The target, a radical SAM protein from Proteiniclasticum (possibly a single domain of it): MPKYKKIYMEITSACNLSCSFCPEIKRPKSFLSVEEFERRLQEIRPYTDYIYLHVKGEPLLHPALEKLLDLCMENKIQVNLTTNGTLLSKHQEMLLRKPALRQVNFSLHSLDGNEEERDKGSYMRTILDFAKEASQKGRPIVSLRFWNIDPSDLLSLDARKNRALLEMIEEEFHLDHPILEKVQPGRGLKLAEGIYINQDHEF

The starting binder, an 85-residue minibinder: MSLDNLFPIIIVPEDEDDEGQLRVRAFFRRYPGDEEDEDEEEDEEELVEAVSEVRVPSSMSDEQLFREIERVYERALRKIEERRQ

Backbone model:
């Protein structure tokens, strides 16, 4: 059977954040039905061990997400879940119970420029607590992702926002080096057992 | 009401083509009864796939890929709207 590099099964077009860089092209806000999701799982099952649940929507908004993850387990398909993390506190206990959840990727750049400093602290604390509990349980793997639009301009607004974010993470994990000195393209940097940080690039 | 046919399955292949590009395919599904066009008297296939393809460098980020896929979604949405008229 041919093996594919990645399969994305988008489950929602809804998002709870304003996308400042999105064009005005909009799909109707909707959710993939549980029935169609199961049908699709059965079709792609011979071709992959895992799927991604997103394209542009926020998967934590799906009202039946727990059922979708249960279906993945029943069909022996693992899930790589990518999320902005803003709804994590409502879902963290459920996510930590799901055997199908292989990896959670947190898109930290989604908070650029619009959150008060207090809200950033609470947001990051929730994500870091999730990551440490996942590490203790042995699953899911947690990847923290940040984005550098212009890596050549260390004084840009983006570089300064990234610096503060990275310093919070460096202190949390007691790193003896800046993350940017060690993070590798495509592999990221291991922060702890089962916890990684990755830099995304637009080039 | 469910708009399942507006959600693609996106497949990224392992291998590059002759020009060093990944041929990423988006499969959009149609279901009988999701459209109000009664002129279609096609056979009993419950699921009809519309396939769109984008070519992307193997180094393209997920974000760049999804922007390309959004253009495919726009075409699919227009086809759906045209059938409803």
């Amino acid at each position: 059977m041919p093996k594919y590099k990645k399969i994305y099964m988008e489950i929602t077009s809804a998002c709870n954040l304003s996308c400042s860089f999105c064009p005005e092209i909009k799909r109707p806000k909707s959710f993939l039905s549980v029935e169609e999701f199961e049908r699709r799982l059965q079709e792609i099952r011979p071709y992959t061990d895992y799927i991604y649940l997103h394209v542009k929507g926020e998967p934590l908004l799906h009202p039946a997400l727990e059922k979708l993850l249960d279906l993945c387990m029943e069909n022996k398909i693992q899930v790589n879940l990518t999320t902005n993390g803003t709804l994590l506190s409502k879902h963290q206990e459920m996510l930590l119970r799901k055997p199908a959840l292989r990896q959670v990727n947190f898109s930290l750049h989604s908070l650029d420029g619009n959150e008060e400093e207090r809200d950033k602290g609470s947001y990051m604390r929730t994500i870091l607590d999730f990551a440490k509990e996942a590490s203790q349980k042995g699953r899911p793997i947690v990847s923290l992702r940040f984005w550098n639009i212009d890596p050549s301009d260390l004084l840009s607004l983006d570089a300064r926002k990234n610096r503060a974010l990275l310093e919070m993470i460096e202190e949390e994990f007691h790193l003896d080096h800046p993350i940017l000195e060690k993070v590798q393209p495509g592999r990221g940097l291991k922060l702890a057992e089962g916890i990684y940080i990755n830099q995304d690039h637009e080039f | 009401m469910s708009l399942d046919n507006l959600f693609p399955i996106i497949i990224v292949p392992e291998d590059e083509d002759d020009e060093g590009q990944l041929r990423v395919r988006a499969f959009f599904r149609r279901y009988p009864g999701d459209e109000e066009d009664e002129d279609e008297e096609e056979d009993e296939e419950e699921l009809v796939e519309a396939v769109s393809e984008v070519r992307v460098p193997s180094s393209m980020s997920d974000e760049q890929l999804f922007r390309e896929i959004e253009r495919v979604y726009e075409r699919a949405l227009r086809k759906i709207e045209e059938r409803r008229q």

The site centred on the target's Lys5–Met9 strand, flanked by loops and by a helix carrying Glu36, Arg40 and Glu43. The binder's first strand paired with that strand, while its helix lay against the target's Tyr8, Arg27, His54 and Val55. Every structure and binding outcome here was computed, and none was measured. Each design made replacements in the binder and was compared with the parent sequence, the best one so far.

The first design, Leu77→Trp, changed a helix residue with no steady target contact. The predicted effect was positive, and it became the parent sequence. Trp77 rested against the target's Ile25, Arg27 and Pro28, so the larger ring probably reached a loop surface that leucine could not.

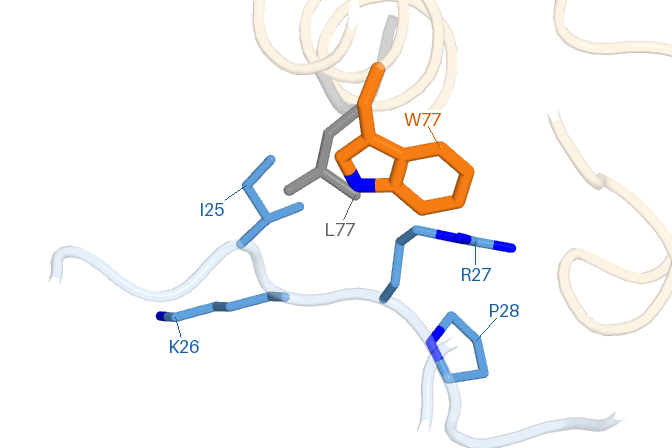
Leu77→Trp beside the target's Ile25, Lys26, Arg27 and Pro28, with the old side chain gray, the new one orange and target residues blue. Each close-up shows one of several predicted models, with close polar atoms joined by dashes; some don't hold up in repeat predictions, and the text doesn't count them.

Val12→Ile altered a strand residue that touched the target's Lys5 and Lys6 and formed backbone hydrogen bonds with them. Computed binding went down sharply. Isoleucine kept those contacts and added the target's Tyr8, but the binder's Phe28, Leu65 and Glu74 lost contacts. Extra bulk here may have disturbed the fit elsewhere.

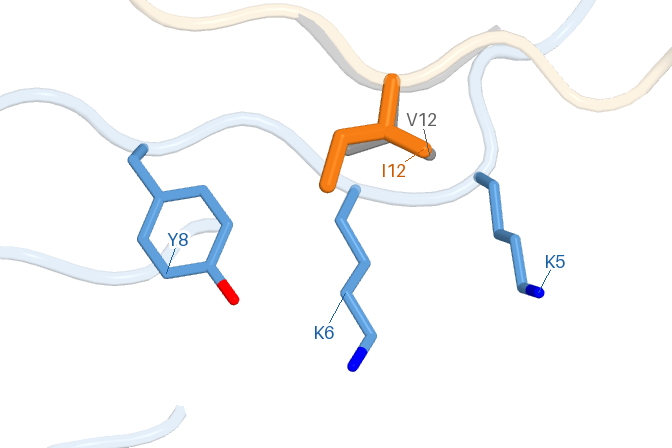
Val12→Ile with the target's Lys5, Lys6 and Tyr8.

Next came Phe7→Glu + Glu38→Tyr. Phe7 nestled among the target's Ile11, Thr12, Ser30, Phe31 and Leu32, while Glu38 had no steady partner. This design was predicted to bind far more weakly. Glu7 gained hydrogen bonds and a salt bridge to the target's Arg27, but sat near the like-charged Glu10, and Tyr38 found no lasting contact. Putting a charge in a partly hydrophobic pocket was the likelier cause, though neither change was tested alone.

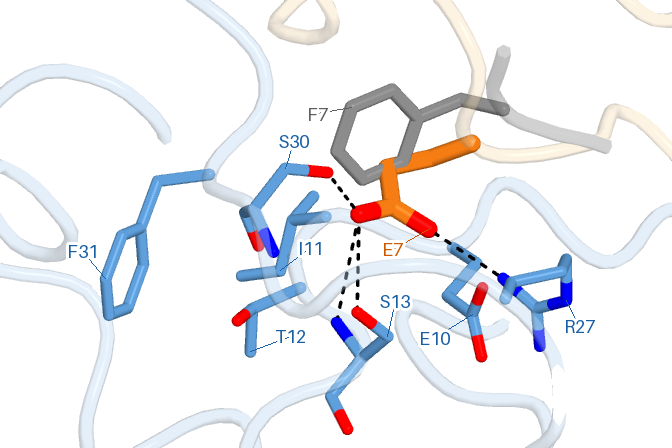
Phe7→Glu among the target's Glu10, Thr12, Arg27, Ser30 and Phe31.

Glu70→Asn replaced a helix residue that formed a salt bridge with the target's Lys56. Computed binding was essentially unchanged, and the parent sequence stayed. Asn70 hydrogen-bonded to the same lysine, suggesting that a neutral polar partner was enough.

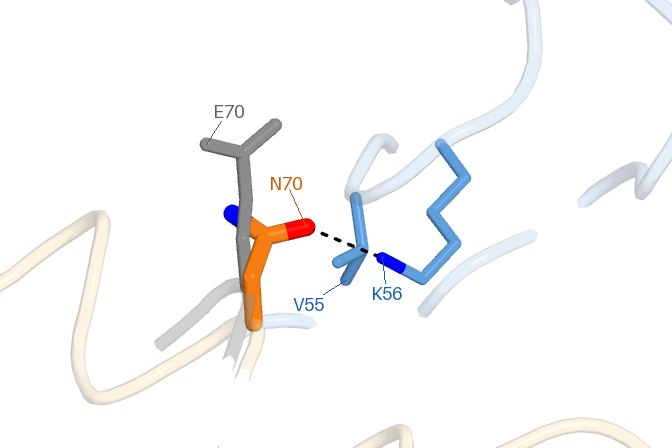
Glu70→Asn near the target's Val55 and Lys56.

In Asp4→Gln + Arg29→Tyr, the old aspartate had a backbone hydrogen bond to the target's Ser30, and the old arginine paired with the target's Glu43 while lying near the like-charged Arg40. The predicted effect was neutral, so neither was kept. Gln4 touched the target's Pro28 and Tyr29 leaned on Arg40. Losing an attraction along with a repulsion may have evened out.

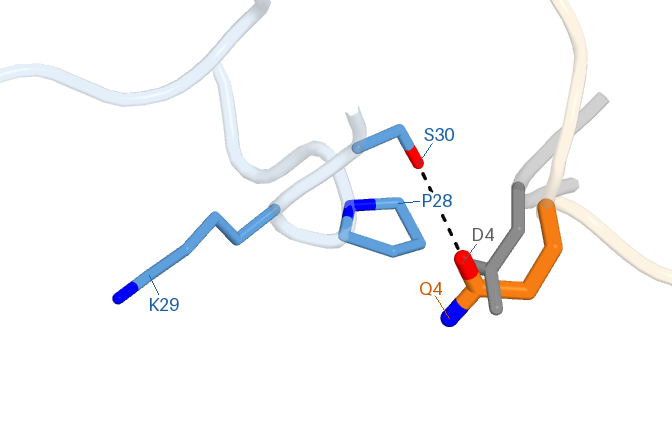
Asp4→Gln near the target's Pro28, Lys29 and Ser30.

Glu63→Leu + Glu81→Val changed two helix glutamates, the first against the target's Asp200 and the second just grazing its Lys26. The pair was predicted to impair binding. Leu63 still touched Asp200, now without charge repulsion, and Val81 reached the target's Ile25. These contacts did not explain the decline.

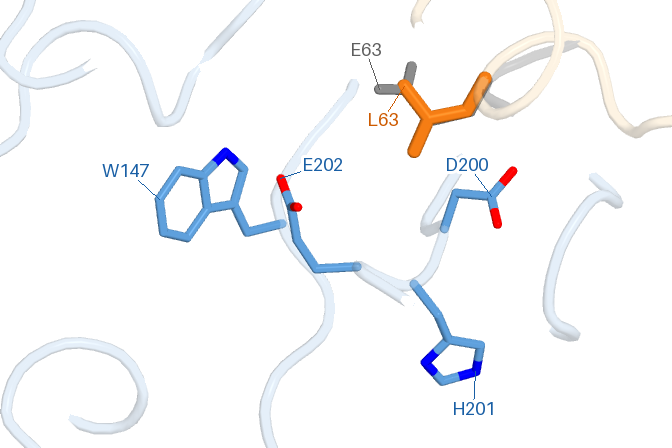
Glu63→Leu near the target's Trp147, Asp200, His201 and Glu202.

Phe66→Gln + Tyr73→Leu replaced two rings on the helix. Phe66 covered the target's Tyr8, His54 and Val55, while Tyr73 hydrogen-bonded to its Glu10 and Arg27 and also touched Ile25, Val55 and Lys56. The design was inferior by the score. Gln66 bonded to the backbone of the target's Val55, and Leu73 touched only that valine. Lost aromatic surface and lost tyrosine hydrogen bonds could both have contributed.

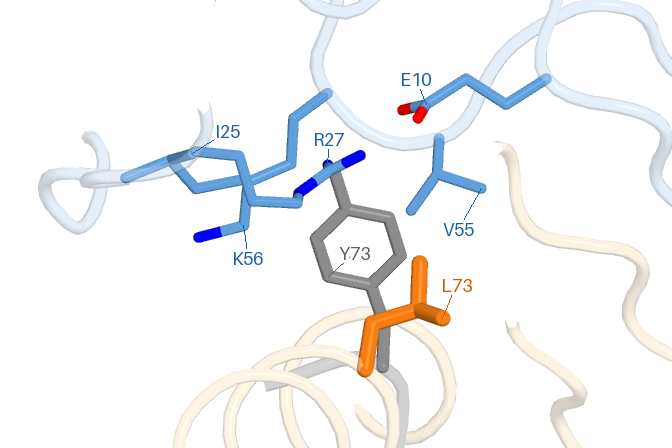
Tyr73→Leu with the target's Glu10, Ile25, Arg27, Val55 and Lys56.

Phe66→Leu changed only the ring over the target's Tyr8, His54 and Val55. Its predicted effect was strongly negative. Leucine touched the same residues, but the binder shifted, and its Asp4 and Leu6 lost backbone hydrogen bonds to the target. The ring's shape apparently helped seat the binder in a way that hydrophobicity alone did not.

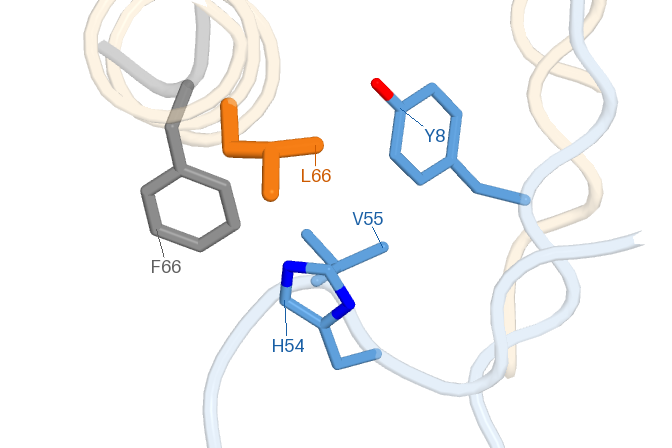
Phe66→Leu against the target's Tyr8, His54 and Val55, with the old binder laid onto the new pose.

Asp62→Lys reversed the charge of a helix residue paired with the target's Lys6. Computed binding fell steeply. The pose moved, and Lys62 engaged the target's Asp200, His201 and Phe203 instead. The new salt bridge to Asp200 seemingly could not make up for the one that had helped position the helix.

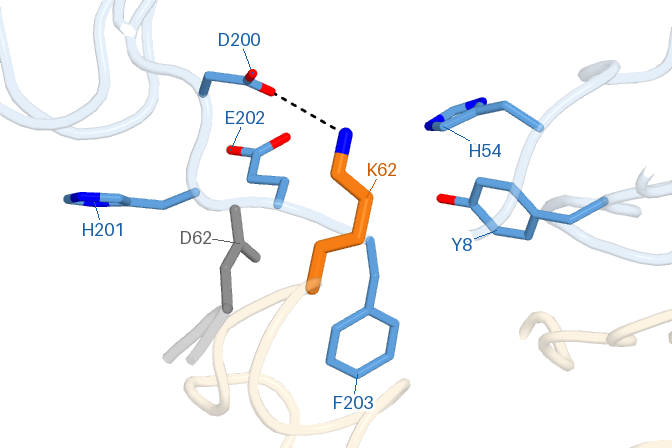
Asp62→Lys near the target's Tyr8, His54, Asp200, His201 and Phe203.

Pro13→Arg changed a strand residue that only brushed the target's Tyr4 and Lys5. This design was predicted to bind more tightly and became the parent sequence. Arg13 lay against Tyr4, and the binder's Ile10 and Leu22 picked up the target's Tyr8 and Lys5, respectively. Arginine's long side chain suits an aromatic neighbour, and removing proline may also have eased the strand's geometry.

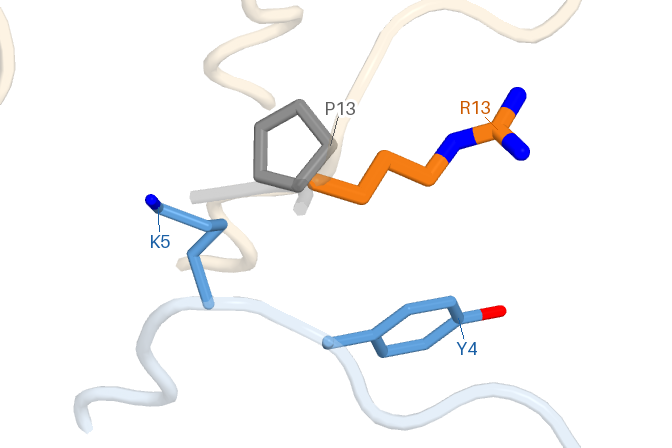
Pro13→Arg beside the target's Tyr4 and Lys5.

Phe28→Met replaced a second-strand ring that rested on the target's Arg27. The design was far inferior by the score. No reliable bound arrangement emerged, leaving no contacts to interpret. The ring may have supported the binder's own fold as well as the interface.

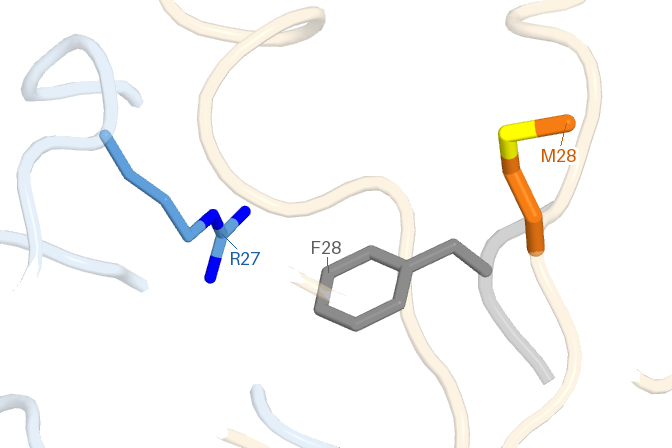
Phe28→Met near the target's Arg27, with the variant laid onto the earlier pose.

Leu6→Val + Ser59→Asp combined a strand residue, whose backbone bonded to the target's Arg27, with a loop residue that had no steady target contact. Computed binding went up, and both replacements entered the parent sequence. Val6 kept the bond, Asp59 stayed clear of the target, and the binder's Asp4 gained packing on the target's Ser30. Valine's preference for strands might have helped, but the contacts explained little and neither change was isolated.

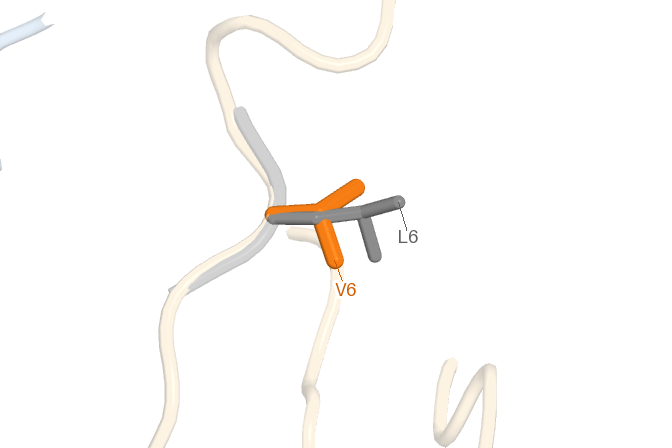
Leu6→Val, with no target residue close enough to be drawn.

Tyr73→Trp enlarged the ring that hydrogen-bonded to the target's Glu10 and Arg27 and touched Val55 and Lys56. Predicted binding held about level, and tyrosine stayed. Trp73 kept the bond to Glu10, lost the one to Arg27 and added contact with the target's Ile25. Either aromatic residue seemed able to fill this space.

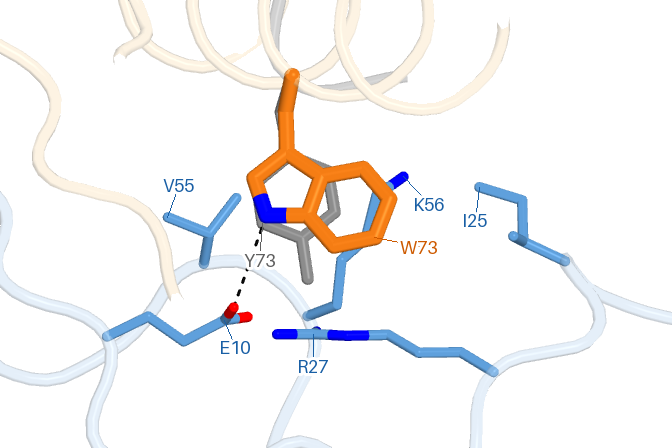
Tyr73→Trp with the target's Glu10, Ile25, Arg27, Val55 and Lys56.

Phe7→Val + Val12→Tyr changed both the ring in the target's pocket around Phe31 and Leu32 and the valine paired with its Lys5 and Lys6. The predicted effect was heavily negative. In a shifted pose, Val7 touched only the target's Ser30, and Tyr12 lost the backbone pairing. Either loss could have been responsible.

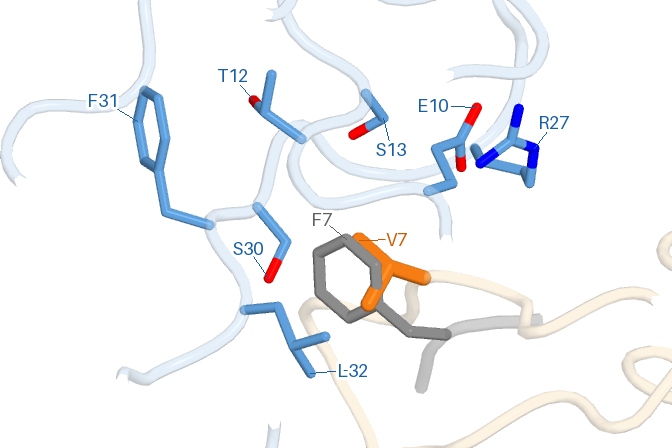
Phe7→Val near the target's Thr12, Ser30, Phe31 and Leu32.

Val12→Tyr alone changed the residue alongside the target's Lys5 and Lys6 while retaining the binder's Phe7. It was predicted to impair binding severely. The pose shifted, and Tyr12 lay against the target's Tyr4 and Ile7 without the backbone bonds. This replacement was therefore enough for a large drop and, like isoleucine, suggested little room beyond valine.

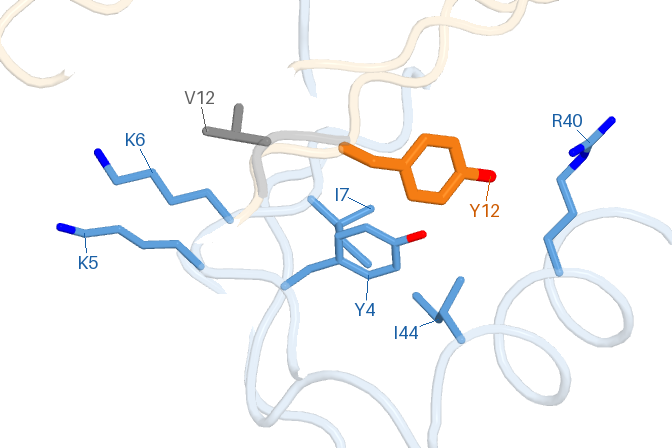
Val12→Tyr among the target's Tyr4, Lys5, Lys6 and Ile7.

Pro8→Ser replaced a first-strand residue in contact with the target's Glu10. Computed binding dropped a long way, and the complex could not be modelled with confidence. Proline's rigid ring may have held the strand in a shape that fitted the target.

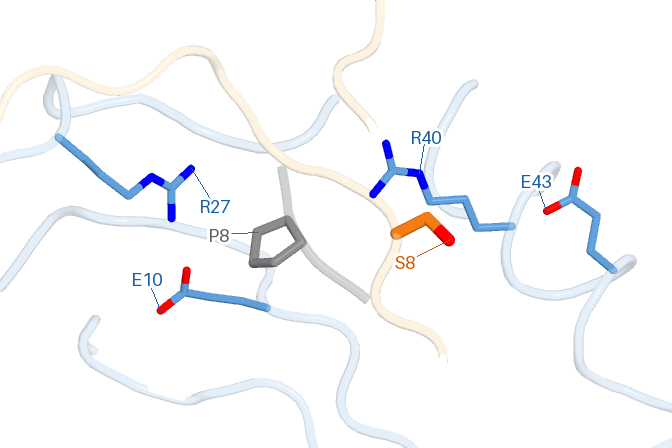
Pro8→Ser near the target's Glu10, Arg27, Arg40 and Glu43, with the variant laid onto the earlier pose.

Pro8→Tyr + Glu70→Trp changed that same proline beside the target's Glu10, along with a glutamate that now only skimmed its Val55 and Lys56. Predicted binding was much weaker, again without a dependable pose. This fitted a need for proline, although the bulky tryptophan could also have contributed.

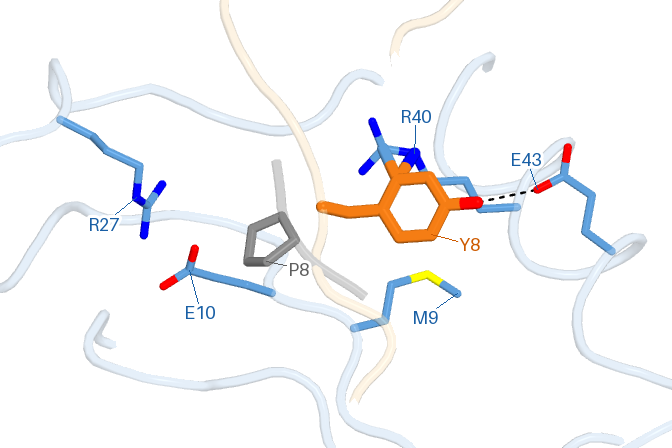
Pro8→Tyr near the target's Met9, Glu10, Arg27, Arg40 and Glu43.

The best design carried Leu6→Val + Pro13→Arg + Ser59→Asp + Leu77→Trp. It was far superior to the starting binder by the score, with a confidently predicted interface.

Its sequence: MSLDNVFPIIIVREDEDDEGQLRVRAFFRRYPGDEEDEDEEEDEEELVEAVSEVRVPSDMSDEQLFREIERVYERAWRKIEERRQ

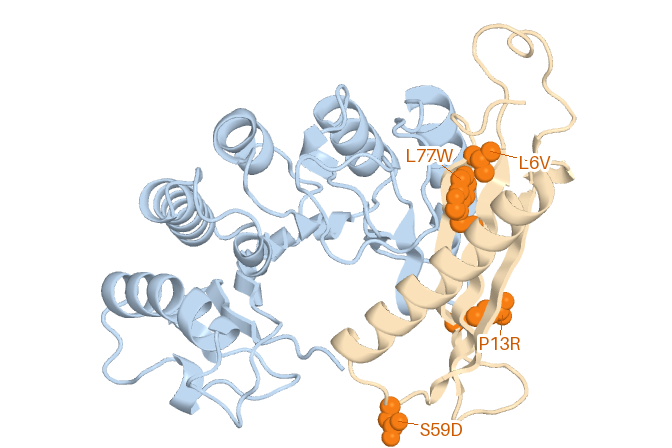
The whole final complex, with the target pale blue, the binder pale orange and side chains that differ from the start as orange spheres.

For this target, the predictions favored a binder strand paired with the target's Lys5, Lys6 and Tyr8. Along that strand, they favored a compact valine at position 12, arginine at 13 against the target's Tyr4, proline at 8 and probably phenylalanine at 7 in the pocket by the target's Phe31 and Leu32. Phenylalanine was also preferred at binder position 28, next to the target's Arg27.

On the binder's helix, the predictions favored aspartate at 62 facing the target's Lys6, phenylalanine at 66 over its Tyr8, His54 and Val55, tyrosine or tryptophan at 73 near its Glu10, and tryptophan at 77 on its Ile25–Pro28 loop. Position 70 accepted either glutamate or asparagine. The changes to avoid were enlarging the binder's Val12, removing Pro8, reversing the charge at 62 and trading the interface rings for nonaromatic side chains, even where the new residue made plausible contacts of its own.